The target is the cyclic di-GMP phosphodiesterase response regulator RpfG from Flavobacteriaceae.

Target sequence: MNNLSFFLIDDDEIFQFIMKNTIAEISPDIKIKFFSDGEKGMDFLKQNLGAATNLPDIILLDVNMPFMDGWEFLKEYKSLQTQIKKDVNIYLLTSSNNPHDIAMAKEISELSGYLVKPISKEGIKNLITNFPTTKWYNNEF

Starting nanobody, numbered sequentially along the chain: QVQLQESGGGLVQAGGSLRLSCAASGSISGGAQITWYRQAPGKQREWVATMRPSGSTFYASSVEGRFTLSRDNAKNTVYLQMNSLKPEDTAVYYCNLWRDDVDYWGQGTQVTVSS

Backbone model:
């Protein structure tokens, strides 16, 4: 838990700021890296395939982003994942309760969960506390 | 206000093909997300395929490579081309349209694949 590493892939700078502060309040030892779109996040992963210390334990992945959205990121990630030498848990973030996106997300084996924004401090705390569980996780608290 | 009607189901031998149609009474351009589900007797409804508003398509692992989504905006119709059909594909197939947080469903079309 003390050495957990997060990537937040989300173009919302206000949300990034809120998440930075929320995670720091829960545990100052948790590392978080920010990417403003899926393409930047994907490029970083590709550049660090052999460097597990630079790879995340958890990716919080926004759906609606310019250039490469969250679904396109997941399609690309599927092709990459056999080269990533670390267990990476990806949680999809959305501002919408679209039940059809939830149905699709449950069938994508690269995903560990689906979270509806805004994500509460308790929701993030529960995510951290239950790591590295393989259970499907959502923030229905 | 949109109404959906599925068609193109039927009985087909294993290895065969069918094309399902989902015809909408209104425009499907401009932000519509189309999803196909299927439900076999005694089973939960399962996700089959989605076409996002961008036109990007996604498929369940059980159908990927065999099923293809397409659409014809002039006819307000979405197609599910189903190739290399297996008995496990036997189900009622449902078309869903999601737009502006509104959910539209068709009545379903039966697909039966014999061995």
């Amino acid at each position: 838990m003390n050495n957990l590493s997060f990537f937040l892939i989300d173009d919302d700078e206000i949300f990034q700021f809120i998440m930075k502060n929320t995670i720091a309040e829960i545990s100052p030892d948790i590392k978080i890296k920010f990417f403003s779109d899926g393409e930047k996040g994907m490029d970083f992963l590709k550049q660090n395939l052999g460097a597990a210390t630079n790879l995340p334990d958890i990716i919080l992945l926004d759906v609606n982003m310019p250039f490469m959205d969250g679904w396109e990121f997941l399609k690309e990630y599927k092709s990459l994942q056999t080269q990533i030498k670390k267990d990476v848990n990806i949680y999809l973030l959305t501002s919408s309760n679209n039940p059809h996106d939830i149905a699709m997300a449950k069938e994508i084996s690269e995903l560990s969960g689906y979270l509806v924004k805004p994500i509460s401090k308790e929701g993030i705390k529960n995510l951290i506390t239950n790591f590295p569980t393989t259970k499907w996780y959502n923030n229905e608290f | 206000q949109v109404q959906l009607q599925e068609s193109g189901g039927g009985l087909v031998q294993a290895g065969g093909s069918l094309r399902l149609s989902c015809a909408a009474s209104g425009s499907i351009s401009g932000g519509a997300q189309i999803t196909w589900y299927r439900q076999a007797p005694g089973k939960q409804r399962e996700w089959v395929a989605t076409m996002r508003p961008s036109g990007s398509t996604f498929y369940a692992s059980s159908v990927e490579g065999r099923f293809t989504l397409s659409r014809d905006n002039a006819k307000n119709t979405v197609y599910l081309q189903m190739n290399s059909l297996k008995p496990e594909d036997t189900a009622v197939y449902y078309c869903n349209l999601w737009r502006d947080d509104v959910d539209y469903w068709g009545q379903g079309t039966q697909v039966t694949v014999s061995s």

All structures and binding outcomes here are computed predictions, not laboratory measurements.

## Candidate 1

Q: The binder's D103, in CDR3, hydrogen-bonds to the target's H100. What does D103→S do?

A: It is predicted to improve binding, and this candidate becomes the template for further substitutions. Serine keeps the hydrogen bond, so a negative charge seems unnecessary here, though the contacts do not explain the gain.

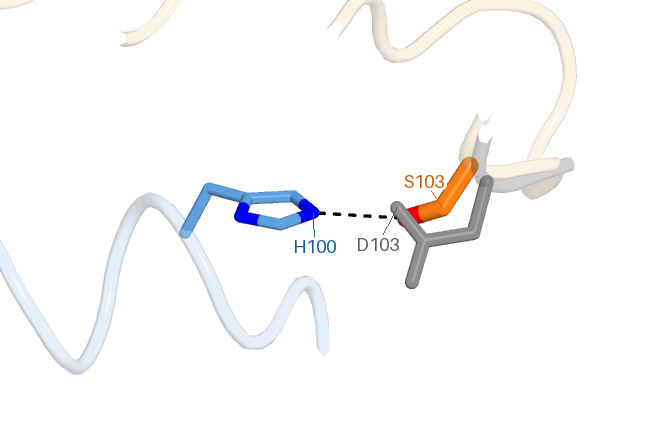
D103→S beside target H100, with the old side chain gray, the new one orange and target residues blue. Dashes in these pictures mark polar contacts in a single prediction; the text counts only contacts that most of the models share.

## Candidate 2

Q: In CDR2, F58 rests against target W71, K75 and M104, while N96 and S103 in CDR3 hydrogen-bond to target H100. What follows from F58→Q, N96→S and S103→N?

A: This candidate is expected to be a much weaker binder, so the template stays. The hydrogen bonds survive and N103 adds packing against H100, but S96 loses that packing and Q58 loses K75. Removing the aromatic ring may be costly, although no substitution is tested separately.

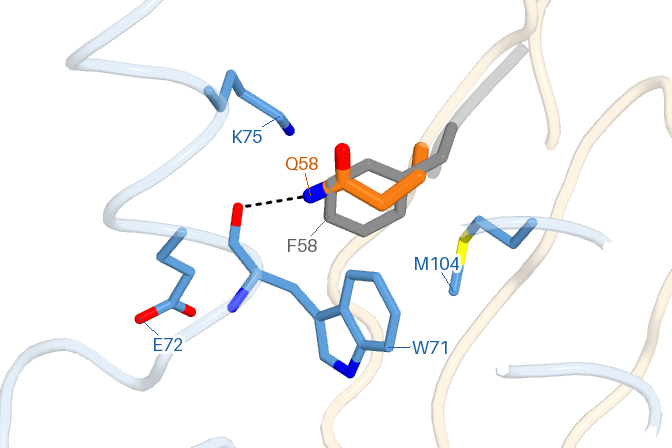
F58→Q with target W71, E72, K75 and M104.

## Candidate 3

Q: In CDR2, R52 touches target W71 and forms a salt bridge with D101, while S54 has no steady partner. In CDR3, W98 lies against target N98, P99 and H100. How do R52→T, S54→R and W98→Y fare?

A: Together they are predicted to improve binding, and all enter the template. T52 keeps W71 without the salt bridge, and Y98 keeps N98 and H100. R54 forms salt bridges with target D69 and E72 and hydrogen-bonds to the backbone of F67. Elsewhere, binder F58 gains target I108, and binder Y37 loses target A103. Pairing arginine with the acidic patch plausibly outweighs the losses.

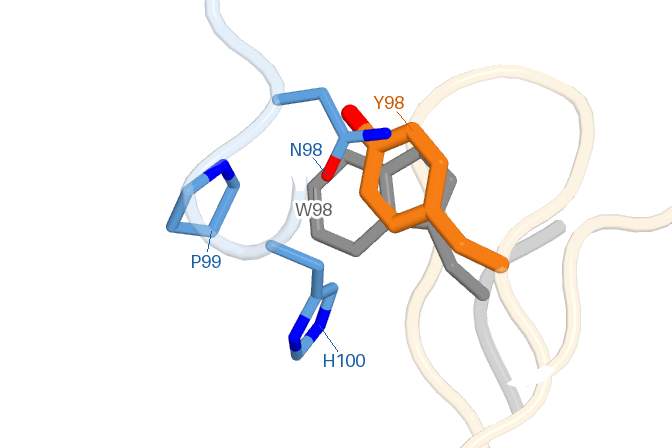
W98→Y with target N98, P99 and H100.

## Candidate 4

Q: The backbone of T57, in CDR2, hydrogen-bonds to target K75. What happens with T57→L?

A: Predicted binding is about the same, and the template keeps threonine. Leucine makes the same bond, presumably because a backbone contact depends little on the side chain.

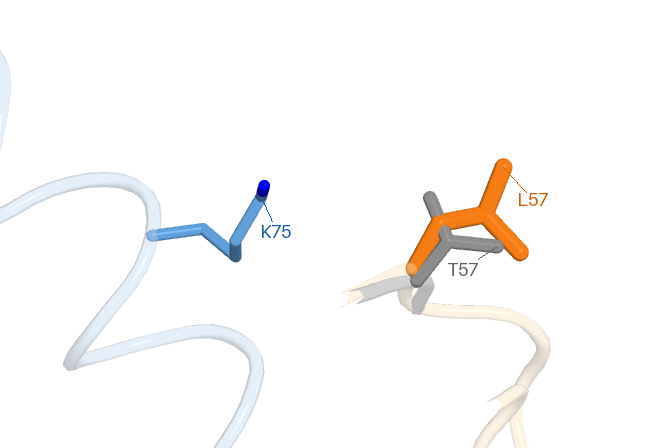
T57→L beside target K75.

## Candidate 5

Q: Binder R54 pairs with target D69 and E72, and binder F58 sits among target W71, K75, M104 and I108. What about R54→V with F58→N?

A: The pair is predicted to impair binding severely and is dropped. No reliable bound arrangement emerges, so new contacts cannot be read. Valine cannot form salt bridges and asparagine offers little nonpolar surface, so either could be responsible.

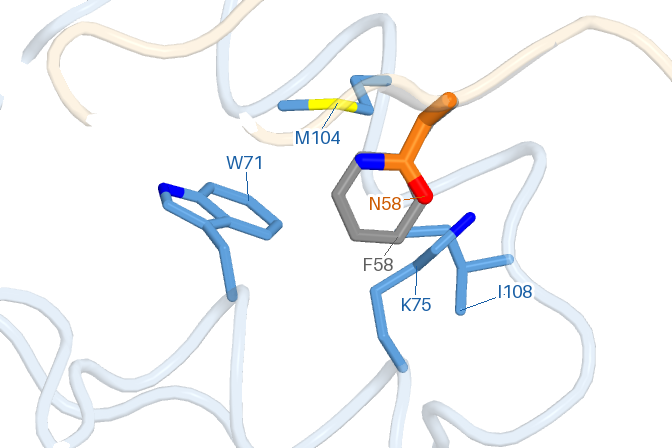
F58→N laid onto the template's pose, with target W71, K75, M104 and I108.

## Candidate 6

Q: Binder T57 meets target K75 through its backbone, and binder N96 both touches and hydrogen-bonds to target H100. Where do T57→K and N96→H lead?

A: A much weaker binder is expected, with no dependable placement on the target, and the template stands. Histidine may crowd H100, or the new lysine may repel K75.

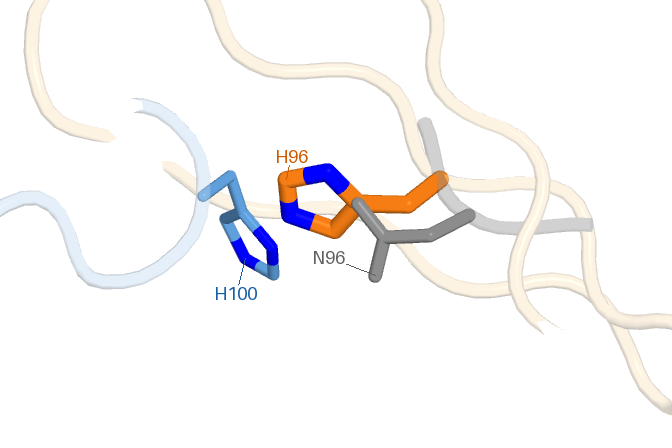
N96→H beside target H100.

## Candidate 7

Q: Take the same binder positions, still facing target K75 and H100. What if the substitutions are T57→M and N96→R?

A: These too are predicted to impair binding sharply, leaving the complex uncertain and the template unchanged. Since position 57 tolerates leucine, suspicion falls on the bulky arginine at 96, though it is not tested alone.

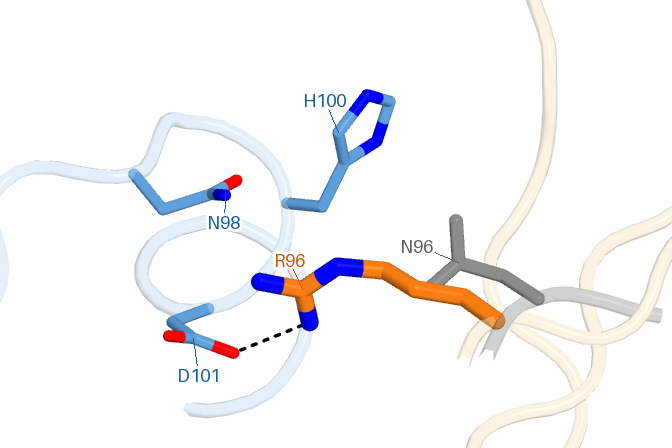
N96→R with target N98, H100 and D101.

## Candidate 8

Q: In CDR2, T50 and F58 both contact target M104, and F58 also reaches W71, K75 and I108. What comes of T50→Y with F58→Q?

A: The result is expected to be a far weaker binder and is set aside. Its position on the target is unresolved. Tyrosine may overfill the space beside M104, while glutamine gives up a ring suited to this largely nonpolar patch.

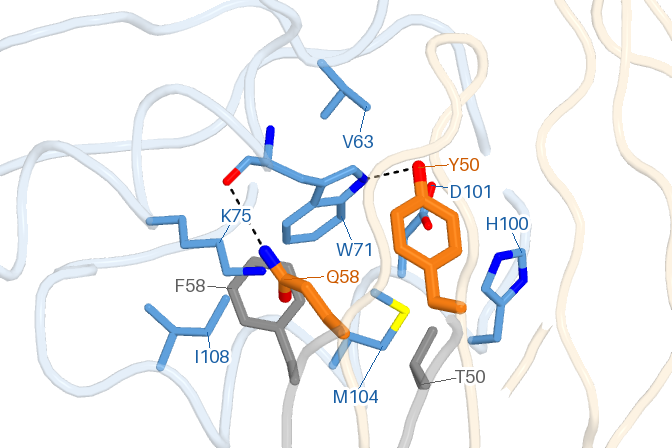
T50→Y and F58→Q with target residues including W71, K75, M104 and I108.

## Candidate 9

Q: In CDR1, Q33 hydrogen-bonds to target D101. How does Q33→H change things?

A: This substitution alone is predicted to impair binding greatly, so glutamine stays. No trustworthy complex is available to inspect, but the shorter, stiffer histidine may be unable to reproduce glutamine's hydrogen bond.

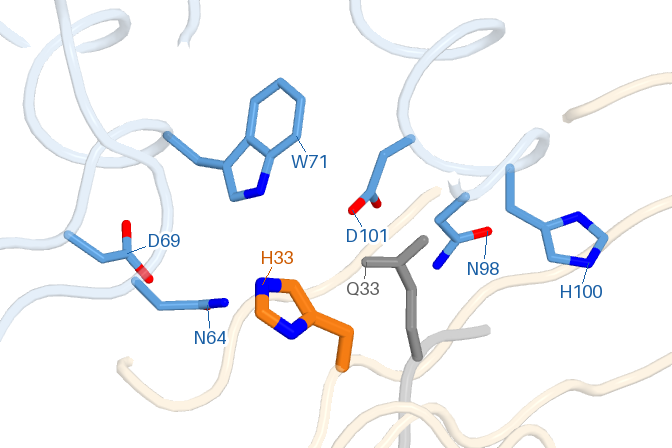
Q33→H with target residues including W71, N98, H100 and D101.

## Candidate 10

Q: Binder N96 lies against target H100 and hydrogen-bonds to it. What is the effect of N96→T?

A: Binding is expected to be essentially unchanged, and the template retains asparagine. Threonine touches H100 without the hydrogen bond, while binder Y37 regains target A103. A close fit may matter more here than that bond.

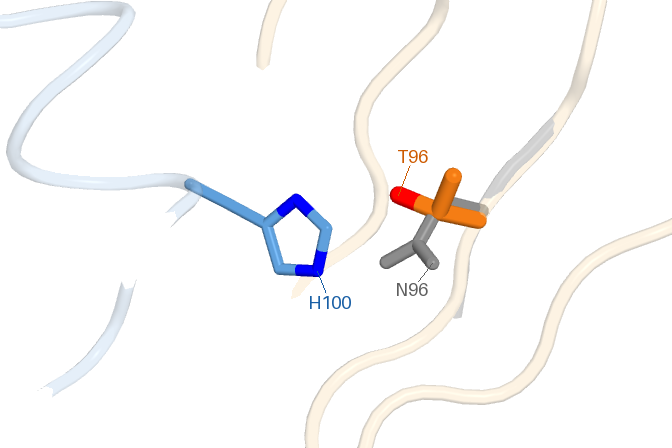
N96→T beside target H100.

## Candidate 11

Q: Binder T50 leans on target M104. What does T50→N bring?

A: It is expected to give a weaker binder and is not kept. N50 still touches M104, and binder Q33 adds a hydrogen bond to target N98. Threonine's methyl group probably suits methionine better than a polar amide does.

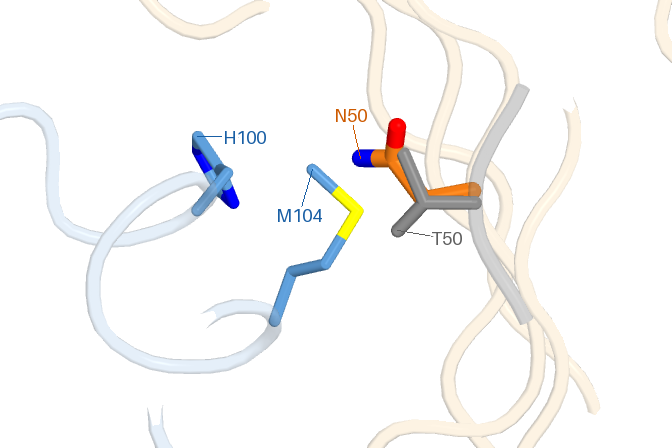
T50→N with target H100 and M104.

## Candidate 12

Q: Binder Q33 bonds to target D101, and binder F58 covers the patch around target W71 and M104. How do Q33→G and F58→Y turn out?

A: They are predicted to impair binding heavily, with no clear bound geometry, and the template holds. Glycine removes the amide that reaches D101, and tyrosine may push a hydroxyl into nonpolar surroundings. Their effects cannot be separated.

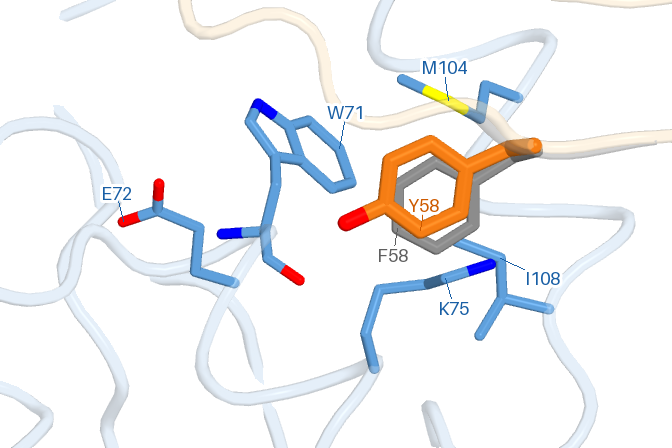
F58→Y laid onto the template's pose, with target W71, E72, K75, M104 and I108.

## Candidate 13

Q: Binder T50 touches target M104, R54 engages target F67, D69 and E72, and Y98 meets target N98 and H100. What results from T50→V, R54→Y and Y98→K?

A: Expected to be a much weaker binder, this candidate is discarded. It is modelled in a different position, with V50 against target I14 and I18 and K98 grazing target D12. Y54 touches target P118 and S120 and hydrogen-bonds to the P118 backbone. These contacts probably reflect a lost hold on the original site.

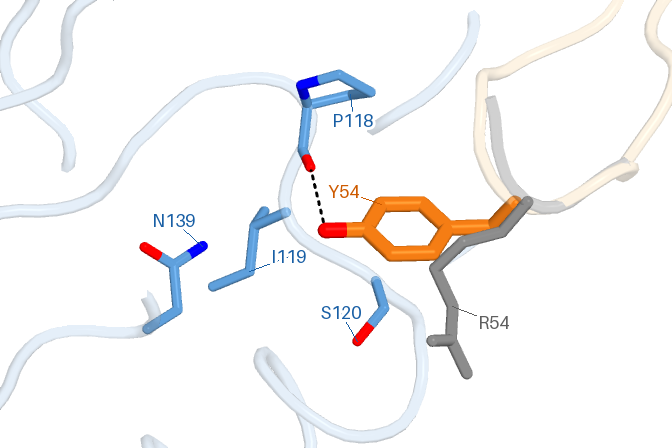
R54→Y with the old binder laid onto the new pose, near target P118, I119, S120 and N139.

## Candidate 14

Q: In CDR1, T35 only brushes target H100. In CDR2, S56 skims target W71 and E72, and R54 pairs with target D69 and E72. What do T35→S, R54→F and S56→R do?

A: They are predicted to impair binding strongly, and none is retained. No convincing complex forms in the prediction. Phenylalanine cannot supply the salt bridges, and an arginine at 56 apparently does not make up for them.

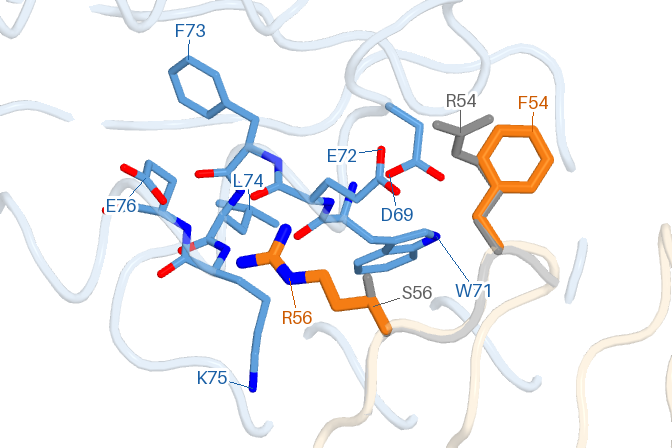
R54→F and S56→R laid onto the template's pose, with target residues including D69, W71, E72 and K75.

## Candidate 15

Q: In CDR2, P53 makes no consistent target contact, and S56 lightly meets target W71 and E72. What happens with P53→K and S56→T?

A: This candidate is expected to be a stronger binder and becomes the template. K53 hydrogen-bonds to target N64, and T56 settles against target K75. Lysine's reach and threonine's extra methyl group may both help extend the interface.

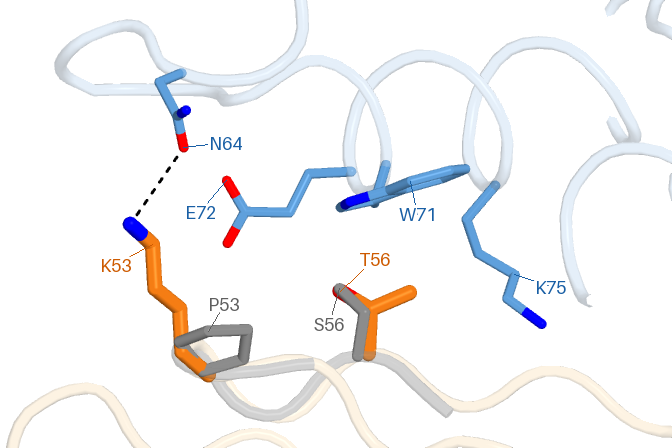
P53→K and S56→T with target N64, W71, E72 and K75.

## What the predictions favor

Candidate 15 is the best overall. It carries R52→T, P53→K, S54→R, S56→T, W98→Y and D103→S, and is expected to be a much stronger binder than the starting nanobody.

Final sequence: QVQLQESGGGLVQAGGSLRLSCAASGSISGGAQITWYRQAPGKQREWVATMTKRGTTFYASSVEGRFTLSRDNAKNTVYLQMNSLKPEDTAVYYCNLYRDDVSYWGQGTQVTVSS

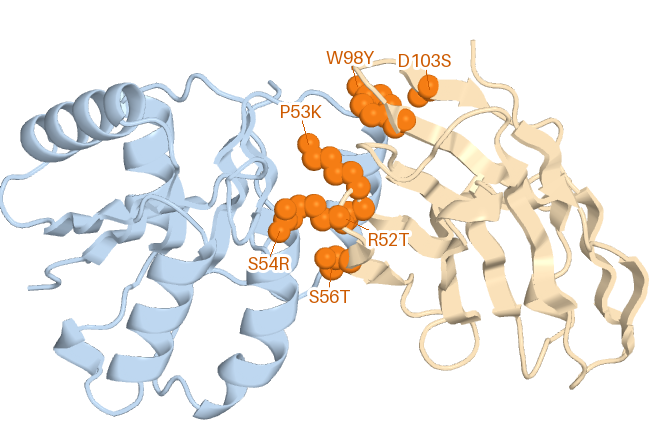
The final complex, with the target pale blue, the binder pale orange and side chains that differ from the start as orange spheres.

Against the target's helical surface around W71 and M104, the predictions favor aromatic rings and compact, partly nonpolar side chains: binder F58, T50 and T52, with framework W47 covering target A103, M104 and E107. Around that patch they favor complementary charges and hydrogen bonds. Binder R54 meets target D69 and E72, K53 meets target N64, Q33 meets target D101, and framework E64 meets target K78.

Target H100 is held by the binder's aromatic Y37, Y98 and W105 and its small polar N96 and S103. Threonine is tolerated at binder position 96, as is leucine at 57.

The clearest substitutions to avoid are Q33→H and T50→N, each predicted to impair binding on its own. Combined substitutions also argue, less directly, against replacing binder R54 or F58 and against bulky side chains at 50 or 96.